The target is a DUF664 domain-containing protein from Micromonospora.

Target sequence: MSLRTYAADEREMLLVFLQRQRDQVVCGVADFPEDARRVATPNGLTVPRLVCHLRDVERCWLRRWFAGEKDLAAFGLDTDDLGVPPTPDRVPLPELVEAYVAESRRCDEVVAAHGLDDVAANGRHTLRWILHHLVAETARHLGHLDLLREAAAGGPADGPVDGGATVITPAPAVRPRTGASPR

Starting minibinder, the initial reference: MSSPEDIEELKEDLRILMAQYLRLYGDADAREEAKRFEAKLDTATAEELDRILDIAMDNGFSDDFIRYVLEI

All structures and binding effects here are computed, not measured.

Trial 1. In which direction do glutamates in place of the binder's Asp29 and Asp58, with glycine in place of Glu71, push binding? Prediction: nowhere; it stays put. On helix 3, position 58 trades a hydrogen bond to target His125 for packing against target Trp129, perhaps an even exchange. Positions 29 and 71 hold no lasting contact either way.

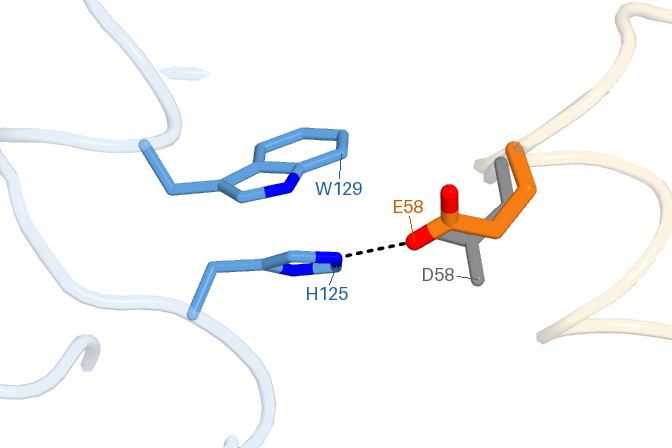
Glutamate in place of Asp58 with target His125 and Trp129; close-ups show old side chains gray, new ones orange and target residues blue. Throughout, dashed lines are the polar contacts of just the one model drawn; the discussion ignores those that don't recur across predictions.

Trial 2. What is the verdict on valine in place of Arg15? Prediction: neutral. This helix 1 arginine rests against target Leu77, while the shorter valine finds no regular partner. The contact seems dispensable.

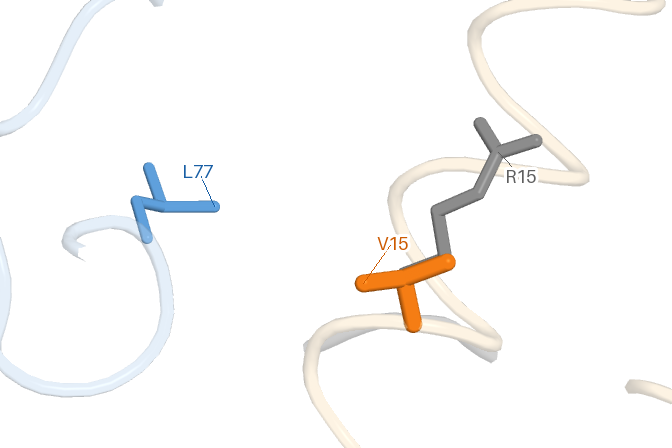
Valine in place of Arg15, with target Leu77.

Trial 3. What is the expected outcome of valine in place of Ile16, tyrosine in place of Leu24 and aspartate in place of Gly26? Prediction: probably diminished binding. Val16 keeps isoleucine's partners. At the end of helix 1, Tyr24 leaves target Leu45 and reaches target Cys52 and Asp56. In the following loop, Asp26 loses glycine's backbone hydrogen bond to target Arg49, and the binder moves. Added bulk here may disturb the fit, though no replacement is isolated.

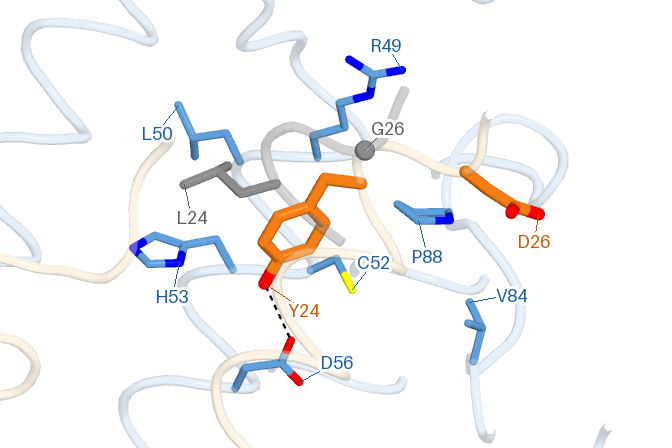
Tyrosine in place of Leu24 and aspartate in place of Gly26, with target Arg49, Cys52, His53, Asp56 and Val84.

Trial 4. Which way does tryptophan in place of Asp50 push binding? Prediction: sharply downward. On helix 3, Asp50 forms a salt bridge with target Arg124. Tryptophan only lies against that arginine, and the binder's Leu53 and Met57 lose their hold on it. A large, uncharged ring appears a poor substitute for the acid.

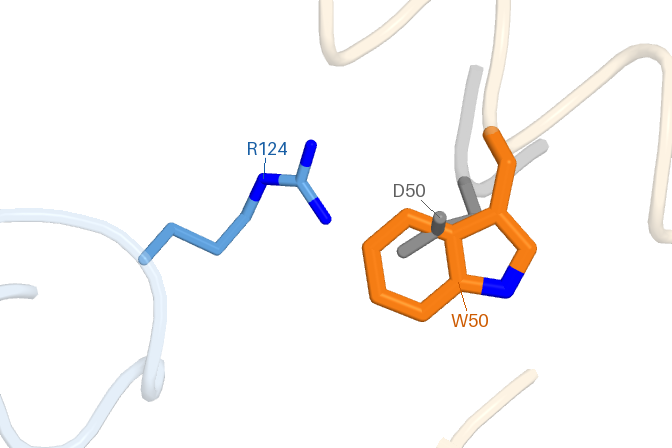
Tryptophan in place of Asp50, with target Arg124.

Trial 5. What is the verdict on phenylalanine in place of Ile16, serine in place of Ala19 and glutamine in place of Glu33? Prediction: detrimental. Midway along helix 1, Phe16 gains target Cys60 but gives up target Phe75 and Leu77. Ser19 only grazes target Pro85, where alanine nestled, and Gln33 on helix 2 loses the salt bridge to target Arg177. The binder shifts, and any of these losses could matter.

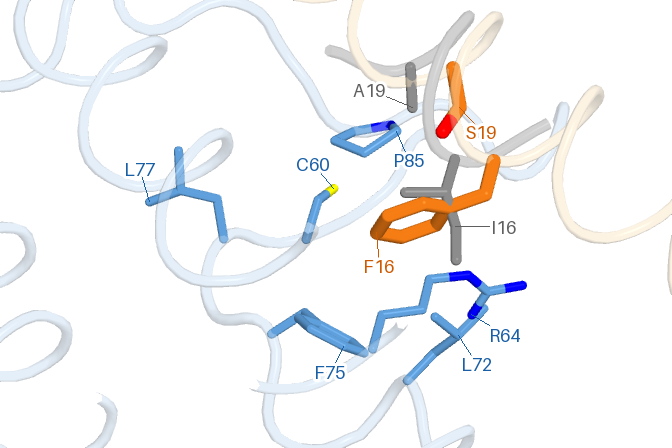
Phenylalanine in place of Ile16 and serine in place of Ala19, with target Cys60, Arg64, Phe75, Leu77 and Pro85.

Trial 6. What is the expected outcome of alanine in place of Asp29? Prediction: probably unchanged binding. Neither side chain engages the target consistently from this helix 2 position, which likely explains why the charge can go.

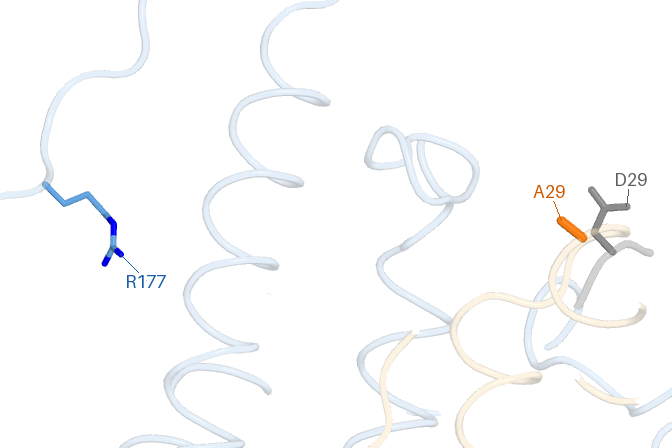
Alanine in place of Asp29, with target Arg177.

Trial 7. In which direction do tyrosine in place of Leu24, phenylalanine in place of Tyr25 and aspartate in place of Gly26 push binding? Prediction: downward. Phe25 still lies against target Asn43 and Leu45. Tyr24 hydrogen-bonds to target Asp56, but positions 24 and 26 both lose their backbone bonds to target Arg49, and the binder is displaced. The pair shared with trial 3 is the likelier cause.

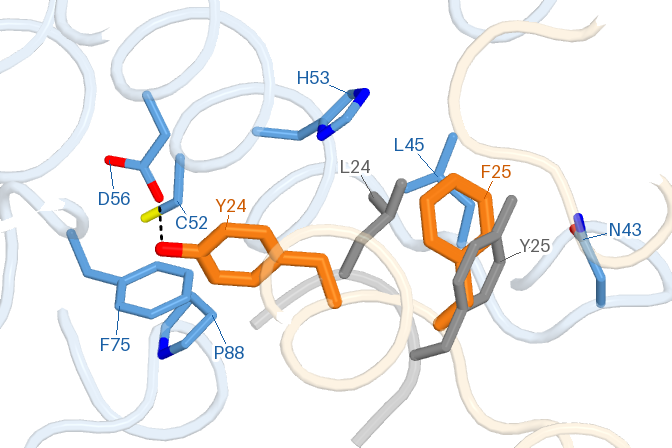
Tyrosine in place of Leu24 and phenylalanine in place of Tyr25, with target Asn43, Leu45, His53 and Asp56.

Trial 8. What is the verdict on glutamine in place of Glu12, glycine in place of Leu17 and leucine in place of Tyr21? Prediction: neutral. Along helix 1, position 12 loses its salt bridge to target Arg64, position 17 most of its contact with target Trp65, and position 21 a faint touch on target Arg177. The binder may compensate, as Glu9 picks up target Arg64 and Ile16 gains target Cys60 and Trp65.

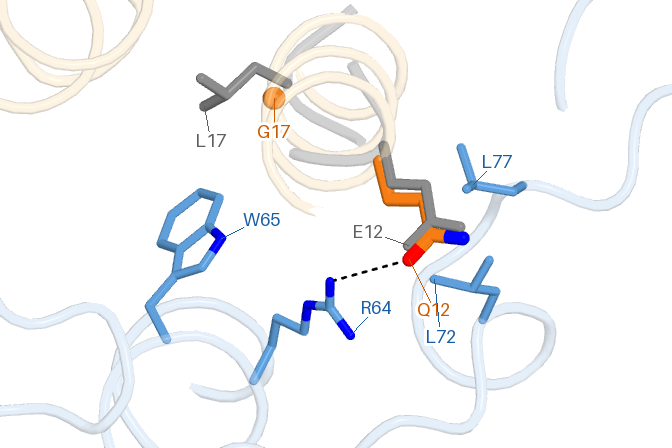
Glutamine in place of Glu12 and glycine in place of Leu17, with target Arg64, Trp65, Leu72 and Leu77.

Trial 9. What is the expected outcome of serine in place of Asp13? Prediction: probably improved binding, and this design becomes the reference. Serine gives up the salt bridge to target Arg64 but still hydrogen-bonds to and rests on target Trp65. The binder's Glu9 takes over the arginine from Glu12, while Ile16 leaves target Phe75 and gains target Cys60 and Trp65. A small, uncharged hydroxyl may be easier to bury beside tryptophan than a carboxylate.

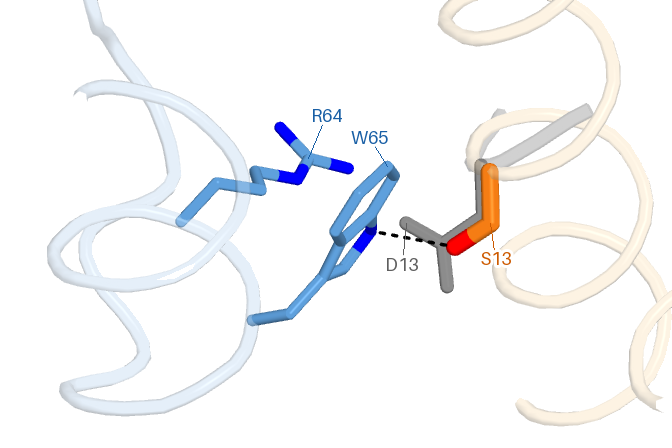
Serine in place of Asp13, with target Arg64 and Trp65.

Trial 10. Which way does tryptophan in place of Asp54 push binding? Prediction: downward. A salt bridge from helix 3 to target Arg124 gives way to packing against that arginine and target His125. The binder moves, and its Leu53 parts from the arginine. As at position 50, ring contact apparently cannot make up for charge pairing.

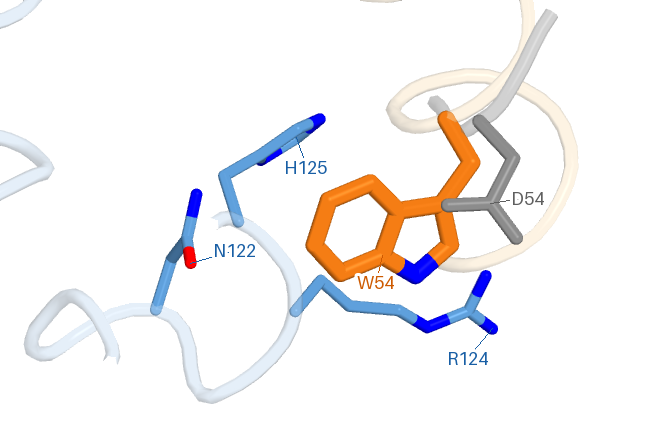
Tryptophan in place of Asp54, with target Asn122, Arg124 and His125.

Trial 11. What is the verdict on phenylalanine in place of Arg15, tyrosine in place of Leu24 and aspartate in place of Glu38? Prediction: detrimental. Phe15 and Asp38 merely brush target Leu82. Tyr24 again leaves target Leu45, adding hydrogen bonds to target Arg49, His53 and Asp56, but the binder shifts and its Asp58 releases target His125. With Gly26 intact this time, suspicion falls on the tyrosine's bulk.

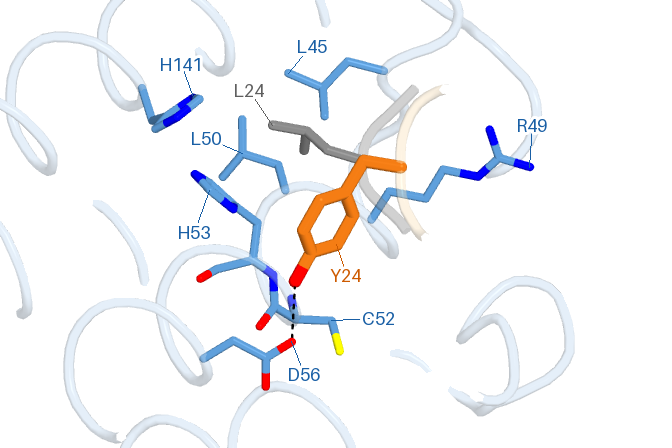
Tyrosine in place of Leu24, with target Leu45, Arg49, Cys52, His53 and Asp56.

Trial 12. What is the expected outcome of isoleucine in place of Ser13, methionine in place of Ile16 and glutamate in place of Asn59? Prediction: probably much diminished binding. Ile13 still meets target Trp65 but has no hydroxyl to bond with it. Met16 trades target Cys60 for Ala74 and Phe75, while position 59 stays free of lasting contact. The binder shifts, losing hydrogen bonds to target Asp56 and His125. Crowding around target Trp65 is plausible, but the replacements cannot be separated.

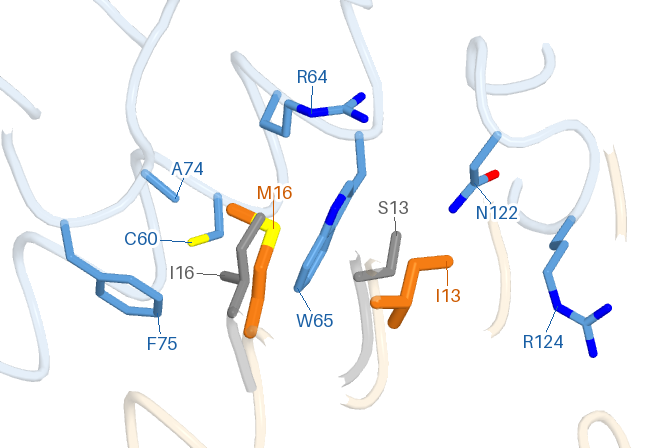
Methionine in place of Ile16 and isoleucine in place of Ser13, with target Cys60, Arg64, Trp65, Ala74 and Phe75.

Trial 13. In which direction do aspartates in place of Glu9 and Glu38, with leucine in place of Asn59, push binding? Prediction: it stays about level, although the binder moves. Early in helix 1, the shorter Asp9 keeps the salt bridge to target Lys70 but drops target Arg64, a link that seems optional. Positions 38 and 59 have little or no contact to lose.

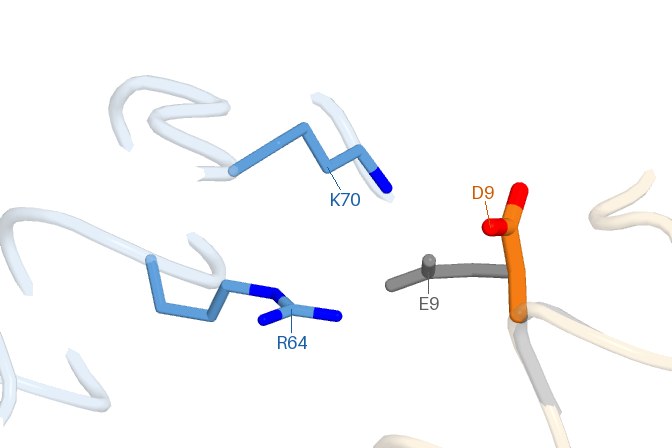
Aspartate in place of Glu9, with target Arg64 and Lys70.

Trial 14. What is the verdict on methionine in place of Gln20, alanine in place of Leu24 and tyrosine in place of Asn59? Prediction: beneficial, and this design becomes the reference. On helix 1, Met20 gives up a hydrogen bond to the backbone of target Asp56 and stretches across target Asp56, Val57 and Cys60. Ala24 retains only target His53, the binder resettles, and its Gly26 regains the backbone bond to target Arg49. Tyr59 has no regular partner. A flexible nonpolar chain at 20 and less bulk at 24 may seat the helix better, though neither is tested alone.

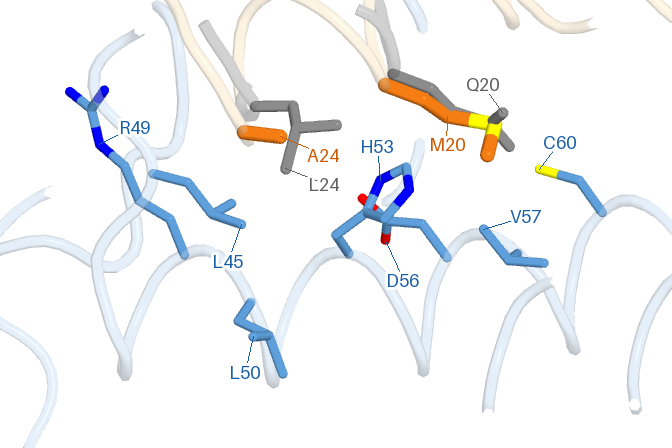
Alanine in place of Leu24 and methionine in place of Gln20, with target Arg49, His53, Asp56, Val57 and Cys60.

Trial 15. What is the expected outcome of arginine in place of Glu12, leucine in place of Ala24 and tyrosine in place of Phe65? Prediction: probably diminished binding. Arg12 pairs with target Asp80 but brings positive charge close to target Arg64. Leu24 spreads from target His53 onto Leu45, Arg49 and Leu50, and the binder shifts. Position 65, on helix 4, stays unengaged. Repulsion at 12 or renewed bulk at 24 could outweigh the added contacts.

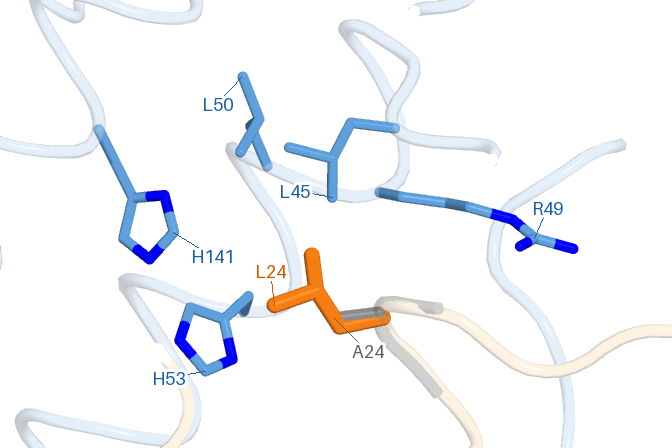
Leucine in place of Ala24, with target Leu45, Arg49, Leu50 and His53.

Trial 16. Which way do tryptophan in place of Leu10, glutamate in place of Asp50 and asparagine in place of Asp58 push binding? Prediction: neither up nor down. Trp10, like leucine, only skims target Arg124. Despite some movement of the binder, Glu50 preserves the salt bridge to that arginine and Asn58 the hydrogen bond to target His125, which probably explains the tolerance.

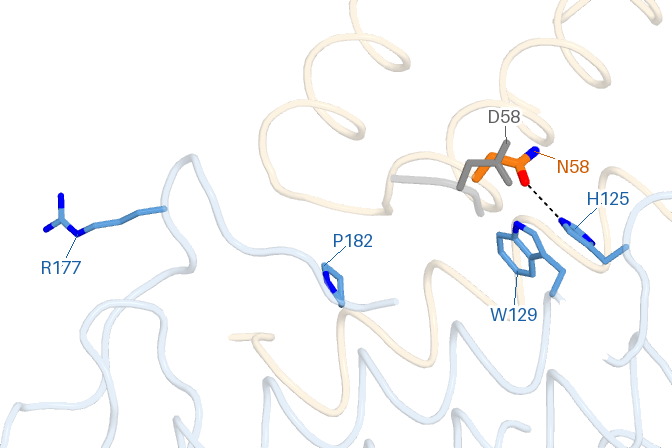
Asparagine in place of Asp58, with target His125 and Trp129.

The best design overall comes from trial 14. It carries Ser13, Met20, Ala24 and Tyr59, has a confidently modelled interface, and is predicted to bind better than the start.

Final sequence: MSSPEDIEELKESLRILMAMYLRAYGDADAREEAKRFEAKLDTATAEELDRILDIAMDYGFSDDFIRYVLEI

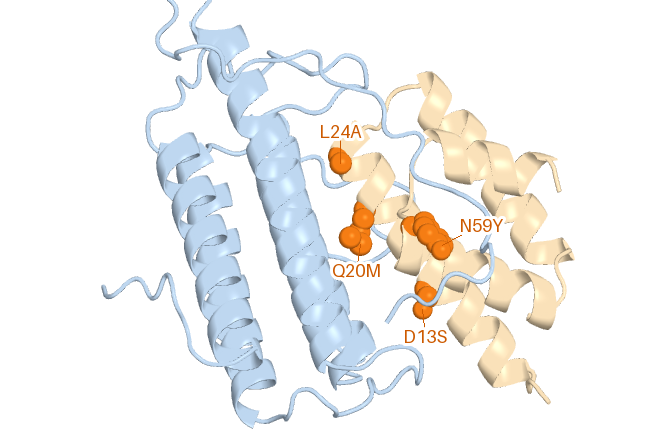
The final complex, with the target pale blue, the binder pale orange and side chains that differ from the start as orange spheres.

For this target, the predictions favor an interface carried by helices 1 and 3. On helix 1, they favor a small hydrogen-bonding residue at 13 beside target Trp65, isoleucine at 16 against target Cys60, Arg64 and Trp65, and methionine at 20 together with alanine at 24, followed by glycine at 26. Only the serine's benefit is isolated. Charge pairs flank this core, with the binder's Glu9 meeting target Arg64 and Lys70, and its Arg23 meeting target Asp56.

On helix 3, they favor acids at 50 and 54 facing target Arg124, with either aspartate or glutamate serving at 50. The binder's Met57 lies against target Trp61 and Trp65, and position 58 accepts several polar side chains. Positions 15 and 29 appear forgiving.

The clearest thing to avoid is tryptophan at 50 or 54. Tyrosine at 24, aspartate at 26, isoleucine at 13, arginine at 12 and the replacements tried at 16 are also suspect, though each appears only alongside other changes.